Mutating a nanobody against a Micrococcaceae acyl-CoA thioester hydrolase

The chemical problem at this site was that charged and greasy groups sat side by side. The target, an acyl-CoA thioester hydrolase from Micrococcaceae, presented a helix carrying Gln26, Glu29, Asp30, Val33, Arg34 and His37, with Trp55 on another helical stretch, a strand from Lys62 to Phe65, and Arg9 and Glu123 in loops. A binder had to cover the nonpolar parts without stranding the charges. Structures and outcomes here were all computed, and none was measured.

Target sequence: MHTVSLQMRWGDLDQYRHVNNVRYVQYLEDARVRLMHQPISDFAPDHPRGGDTLWDLIGPGKLAFIARQEIEYREATGYSTEPLEVRIGVSSLGASSFDYACEILSEGRLKVVAEVSVVLVDEGTGRPVRLPEALRDALAALSCPPVSLRRRRGAS

Starting nanobody: QVQLVESGGGVVQTGDSLMLSCTVSGHIFSVKVMGWFRQTPRKQREFVAAIYVSPDFEIYGNSVKGRFTVSRDNAKNMVYLRMNSLKPEDTAVYFCAVALSVDGSFKTEERYNYWGQGTQVTVSS

The predicted pose of the binder on its target:
């Protein structure tokens, strides 16, 4: 997994001085934005296009949008001056989609786990498009097991 | 709807600094990314810089990296472009733009939903 550090703000807290549940969705998005725009060599040092970003591998005319999110809140998060740590890996690679496995930690304690499904689509048609091979190779460097979620029987 | 108005353009000398401002008004809570582009005669618009509303993350065009800084003031609903060490090559009309989504690359104009009218910057030798 790759780790992204995020600074929480006092305004992220609800009236009980805990991180508002909506803010966790924002933290997951923030971490994904960071991952998509940083050099690939930061998480895949041997990648032949390590100086490029994941957006460079996707190329123009494409969108990477969220098809599904599953979030489990393990422990309430109080304010801390220490950064939040968001751990991100790739738990699944499909033809036109992939899943992020995410963990949010505060002061070394696991607060949230999530699975986030991303679909690559053509901007003009809105149809799914195949992940380019260079992108698949970069995402494979982040390969990890899915996060452990409590699921209803028969769900997957 | 979002409205954008640029200001702060003008004529400056090589090596000078200048700060452009963009006032963002209307339905501002939808805004996810704020960007700056520039255009010279006979050329396509060139990406200059962008800032994400969250995270507070900035991206820069190669020709301005290290010289220009994008920033924002949430209280005033303003986005700024601070331009240092200006060169004649920086002479252009500068446009402010906003995007309502983080899905896609923001180094190209196609991702931006609303645009300002532009402000002229002229750098003399």
């Amino acid at each position: 997994m790759h780790t992204v550090s995020l600074q929480m703000r006092w305004g992220d807290l609800d009236q009980y001085r805990h991180v508002n549940n909506v803010r966790y969705v924002q933290y997951l998005e923030d971490a994904r934005v960071r991952l998509m725009h940083q050099p690939i060599s930061d998480f895949a040092p041997d990648h032949p296009r390590g100086g490029d970003t994941l957006w460079d591998l996707i190329g123009p005319g494409k969108l990477a949008f969220i098809a599904r999110q599953e979030i489990e809140y393990r422990e309430a998060t109080g304010y801390s001056t220490e950064p939040l740590e968001v751990r991100i890996g790739v738990s699944s690679l499909g033809a036109s989609s992939f899943d992020y496995a995410c963990e949010i930690l505060s002061e070394g304690r696991l607060k949230v786990v999530a699975e986030v499904s991303v679909v690559l689509v053509d901007e003009g048609t809105g149809r799914p498009v195949r992940l380019p091979e260079a992108l698949r190779d970069a995402l494979a460097a982040l390969s990890c097991p899915p996060v452990s979620l409590r699921r209803r029987r028969g769900a997957s | 709807q979002v409205q954008l108005v640029e200001s702060g353009g003008g004529v400056v000398q090589t090596g000078d600094s200048l700060m452009l401002s963009c006032t963002v008004s209307g339905h501002i809570f939808s805004v996810k990314v704020m960007g700056w582009f520039r255009q010279t005669p006979r050329k396509q618009r060139e990406f200059v810089a962008a800032i994400y509303v969250s995270p507070d993350f900035e991206i820069y065009g190669n020709s301005v990296k290290g010289r220009f800084t994008v920033s924002r003031d949430n209280a005033k609903n303003m986005v700024y472009l601070r331009m240092n060490s200006l060169k004649p090559e920086d002479t252009a009309v500068y446009f402010c733009a906003v995007a309502l989504s983080v899905d896609g690359s923001f180094k190209t104009e196609e991702r931006y939903n609303y645009w300002g009218q532009g402000t002229q910057v002229t750098v003399s030798s």

Numbering runs sequentially along each chain and follows no antibody scheme. At the start, the nanobody's CDR2 lay against the target helix, Lys32 in CDR1 paired with target Glu29, and CDR3 contributed Val102 and Arg111. Each design added one nanobody mutation to the running best.

1. It seemed that R111N, in CDR3, left predicted affinity about where it was. Arg111 had formed a salt bridge with target Glu123, whereas the shorter, neutral Asn held no steady contact. The pose shifted, and the nanobody's Lys32 and Val102 lost target Glu29, while CDR3 picked up contacts with target His37 and Trp55. These may have offset the losses. The starting design remained the running best.

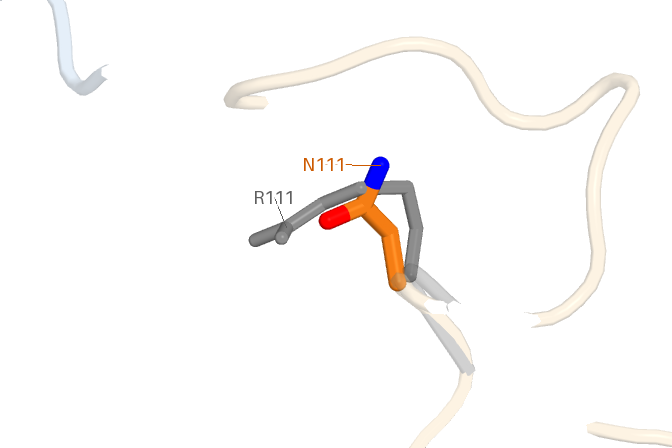
R111N, with the old binder laid onto the new pose, the old side chain gray and the new one orange; target residues, blue in the close-ups, are too distant to be drawn here. These views use one predicted model apiece and draw its polar contacts as dashes; a bond that most other predictions lack is treated as absent in the text.

2. Due to V102W, also in CDR3, the modelled interaction was severely undermined. Val102 had rested against target Glu29 and Val33, and with Trp there the complex could not be placed reliably. A plausible inference is that an indole was too bulky for a spot suited to a small branched side chain. Val stayed.

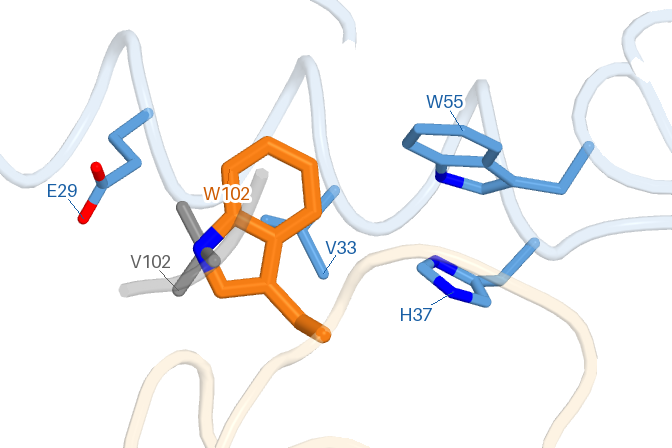
V102W with target Glu29, Val33, His37 and Trp55.

3. From what the model said, S54T in CDR2 likely diminished binding. Ser54 had lain against target Gln26 and hydrogen-bonded to Asp30. Thr kept a hydroxyl and added only a methyl, yet gave no trustworthy pose. That suggested little tolerance for branching beside this polar patch, and the mutation was dropped.

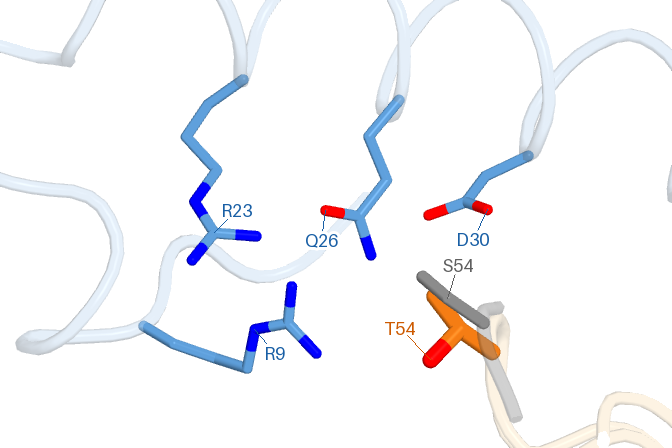
S54T with target Arg9, Arg23, Gln26 and Asp30.

4. Variant S54Y, modelled against the target, showed a loss in predicted affinity. Tyr carries its hydroxyl much farther from the backbone than the Ser that had reached target Asp30, and the placement was again uncertain. Both substitutions at this position suggested that a hydroxyl alone was insufficient and that small size mattered too. Ser54 was retained.

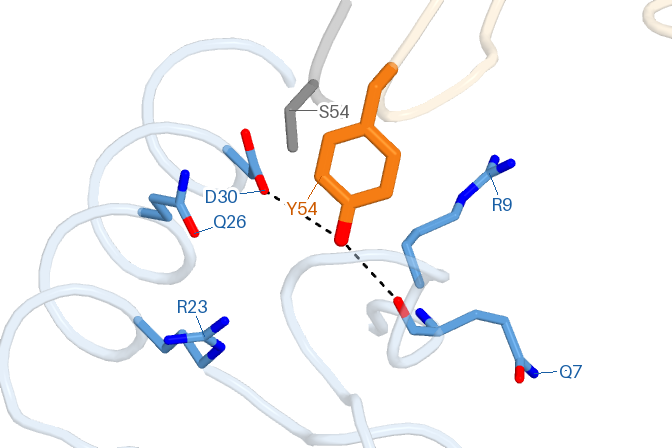
S54Y with target Gln7, Arg9, Arg23, Gln26 and Asp30.

5. It appeared that S105N, in CDR3, left predicted affinity higher. Ser105 had only grazed target Trp55, while Asn packed against it, as a flat amide can against an aromatic ring. The nanobody's Asp103 also gained a backbone-to-backbone hydrogen bond with Ala64 in the target strand, so the benefit may have come partly from how the loop settled. This design became the running best.

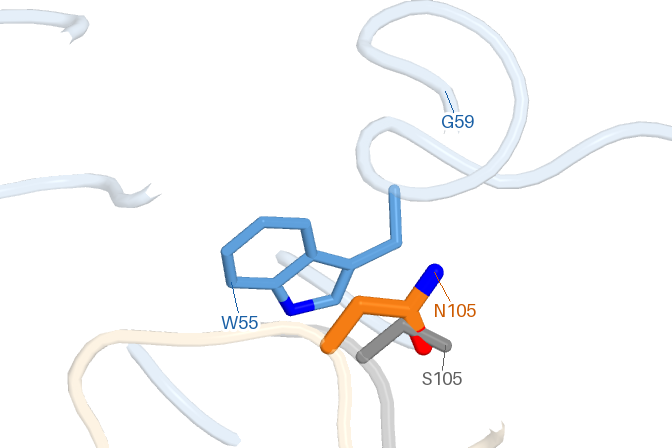
S105N with target Trp55 and Gly59.

6. With E110S, farther along CDR3, the computed interaction was reinforced. Glu110 had sat at the very edge of contact with target Glu123, putting two negative charges near each other. Ser removed one charge and formed a hydrogen bond to that carboxylate. Either change could have helped, and the mutation joined S105N in the running best.

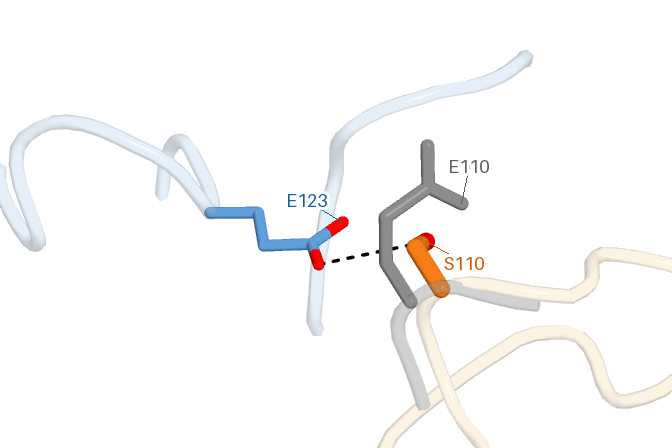
E110S with target Glu123.

7. By the model's account, N105P likely weakened binding. Pro still lay against target Trp55, as Asn had, but the backbone hydrogen bond between nanobody Asp103 and target Ala64 disappeared. Proline restricts the backbone, and it may have pulled the loop out of the shape needed to meet the strand. Asn105 stayed.

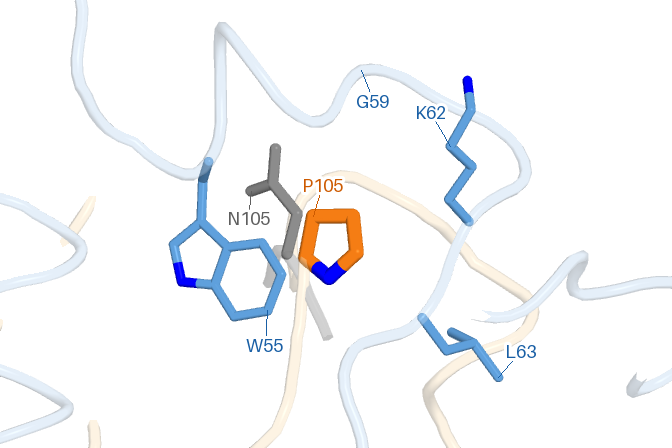
N105P with target Trp55, Gly59, Lys62 and Leu63.

8. Variant G104D, in CDR3, came out with a large loss in predicted affinity. Gly104 had made only glancing contact with target Trp55, Lys62 and Leu63, and the Asp variant yielded no dependable binding geometry. A carboxylate may have been costly to strip of water beside Trp55 and Leu63, even with Lys62 nearby, though no contacts were available to confirm that. The running best was unchanged.

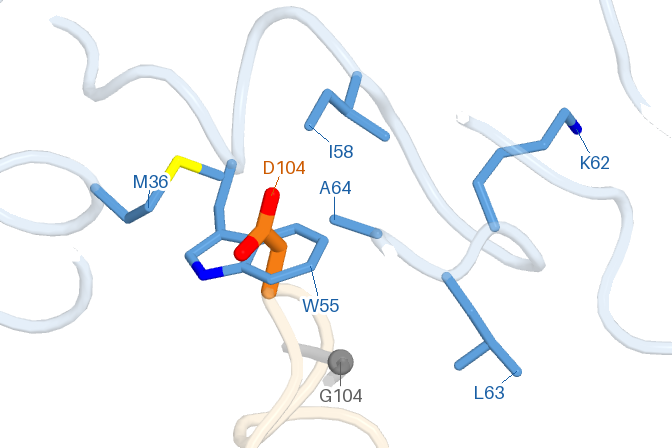
G104D laid onto the earlier design's pose, with target Met36, Trp55, Ile58, Lys62, Leu63 and Ala64.

9. It seemed that N105V left predicted affinity lower. Val packed on target Trp55 just as Asn had, and the one contact lost was in CDR2, between nanobody Phe57 and target Arg34. The contacts did not explain this well, but together with the Pro result it showed that touching Trp55 was not enough. Asn was kept.

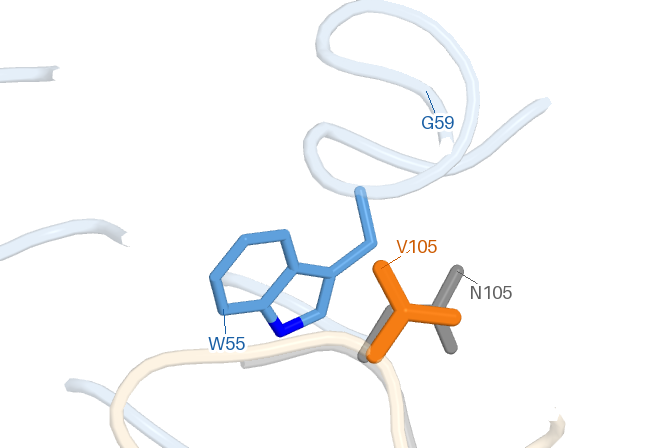
N105V with target Trp55 and Gly59.

10. After G104V, the modelled interaction was about as strong as before. Where Gly had only brushed the target, Val104 made backbone hydrogen bonds to target His37 and Trp55 in a shifted pose. Nanobody Tyr52 left His37 to hydrogen-bond with target Gln26 and Asp30, and the bridge from nanobody Lys32 to target Glu29 was lost. Position 104 could thus accept a side chain, which pointed to charge more than size as the trouble with Asp. Without a gain, Gly remained.

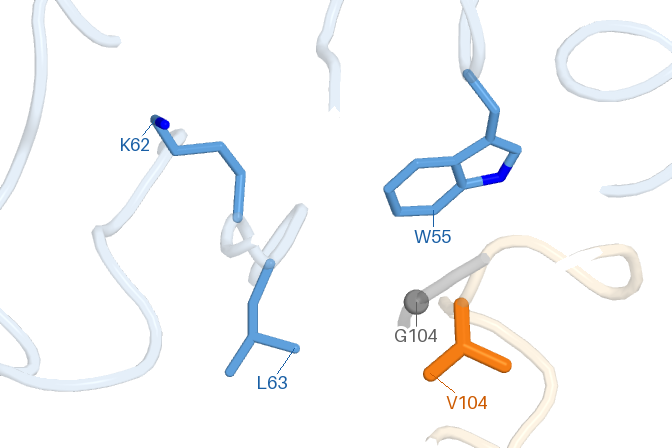
G104V with target Trp55, Lys62 and Leu63.

11. According to the model, D103L in CDR3 likely diminished binding. Asp103 had packed on target Phe65 and bonded through its backbone to Ala64, and Leu kept only the packing. Nanobody Lys32 also lost its bridge to target Glu29, and Val102 came off target Val33. Leu might look the natural partner for Phe, but the loop's seating apparently mattered more. Asp103 was retained.

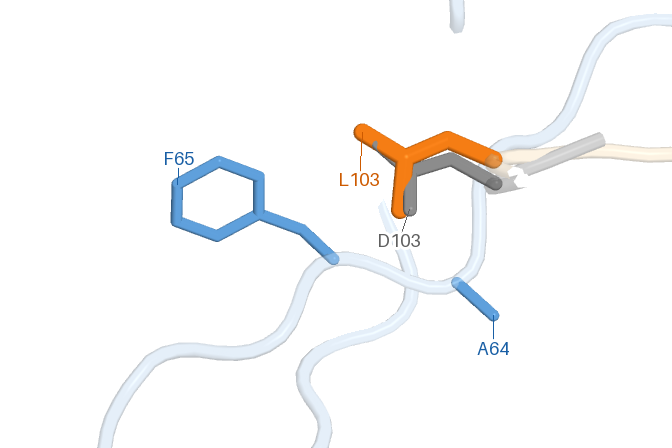
D103L with target Ala64 and Phe65.

12. Variant Y52W, in CDR2, showed essentially no change in predicted affinity. Trp covered target Val33 and His37 as Tyr had, but without the hydrogen bond to His37. The backbones of nanobody Gly104 and Phe106 gained hydrogen bonds to target Trp55 and His37 respectively, while nanobody Lys32 lost target Glu29 and Arg111 stopped packing on target Glu123. The exchange looked roughly even, and Tyr stayed.

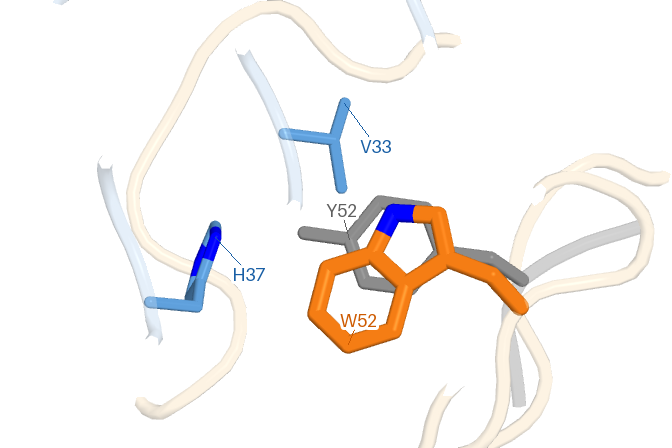
Y52W with target Val33 and His37.

13. It appeared that P55A, in CDR2, left predicted affinity much higher. Pro55 had packed on target Asp30, Val33 and Arg34, whereas Ala touched only Asp30. Nanobody Tyr52 gave up target His37 and hydrogen-bonded to Gln26, Glu29 and Asp30, and nanobody Arg111 lost packing on target Glu123. Removing the proline ring probably let CDR2 settle into this polar patch. A similar Tyr52 move had brought no net gain with G104V, though that one had lacked the Glu29 bond and cost the Lys32 bridge. P55A was carried into the running best.

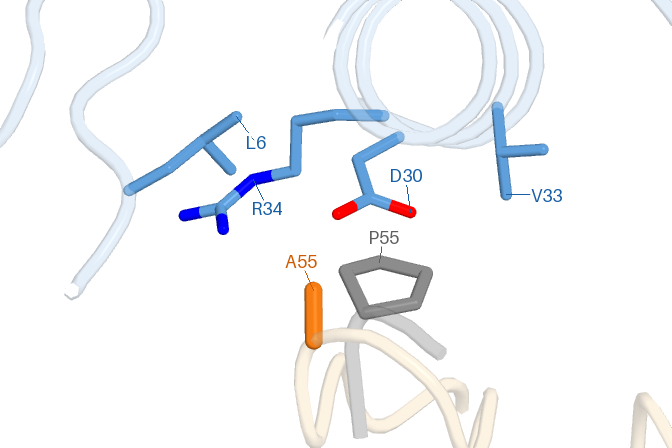
P55A with target Leu6, Asp30, Val33 and Arg34.

14. Following A55T, the computed interaction was undisturbed. Thr rested on target Asp30 as Ala had, and its hydroxyl added no new bond. That supported the inference that the earlier gain came from removing Pro, with either small replacement serving. Ala55 was kept.

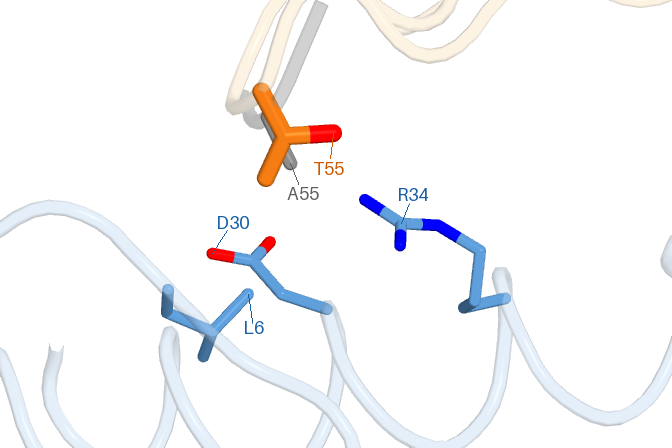
A55T with target Leu6, Asp30 and Arg34.

15. From what the model said, N105Y likely had no real effect on binding. Tyr kept the contact with target Trp55, extended to target Asp56, Gly59 and Pro60, and hydrogen-bonded to that Asp. Nanobody Lys107 gained a salt bridge to the same Asp, Thr108 met target Pro60, and framework Arg72 no longer sat close to the like charge of target Arg9. Only the packing of nanobody Phe106 on target Val33 was given up, so the contacts did not explain the lack of gain. Asn105 stayed.

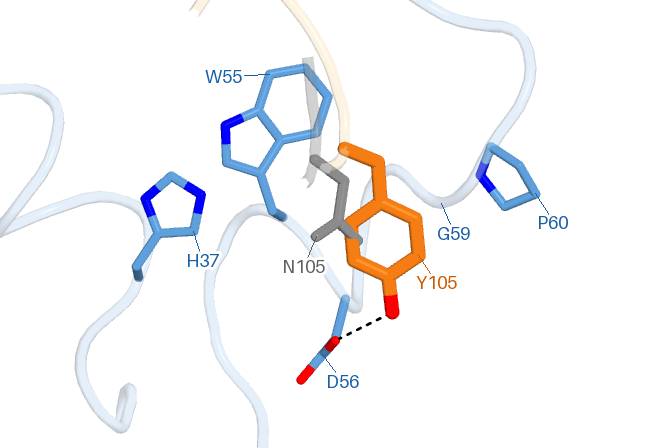
N105Y with target His37, Trp55, Asp56, Gly59 and Pro60.

The best design overall was design 13, carrying S105N, E110S and P55A. Its interface was modelled with confidence, and it was predicted to bind far better than the start.

Final nanobody: QVQLVESGGGVVQTGDSLMLSCTVSGHIFSVKVMGWFRQTPRKQREFVAAIYVSADFEIYGNSVKGRFTVSRDNAKNMVYLRMNSLKPEDTAVYFCAVALSVDGNFKTESRYNYWGQGTQVTVSS

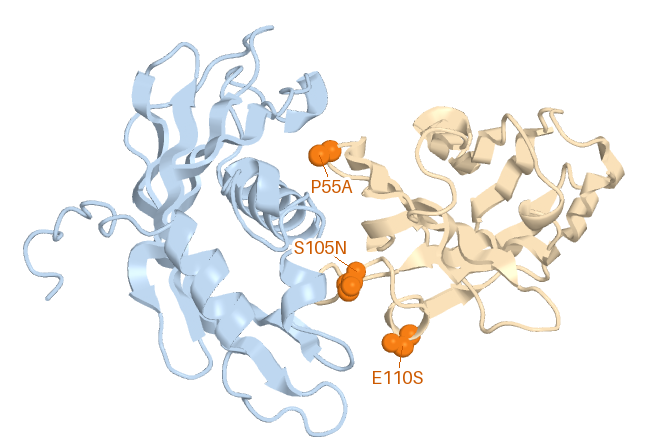
The whole final complex, with the target pale blue, the binder pale orange and the side chains that differ from the start as orange spheres.

Against the target helix, the predictions favored hydrogen-bond donors in CDR2: Tyr52 for Gln26, Glu29 and Asp30, and a small Ser54 for Gln26 and Asp30, followed by Ala or Thr at position 55. The nanobody's compact Val102, along with Phe57, Ile59 and Phe106, covered the patch around target Val33 and His37. In CDR3 they favored Asp103, with its backbone bonded to target Ala64, and Asn or Tyr at 105 against target Trp55. Ser was preferred to Glu at 110, although its bond to target Glu123 was not among the final design's main contacts.

Salt bridges joined nanobody Lys32, Asp56 and Arg111 to target Glu29, Arg9 and Glu123 respectively, but the Lys32 and Arg111 bridges could be traded for other contacts at little predicted cost. In the nanobody, the predictions argued against Pro at 55, Pro or Val at 105, Thr or Tyr at 54, Leu at 103 and an acid at 110, and strongly against Trp at 102 and Asp at 104.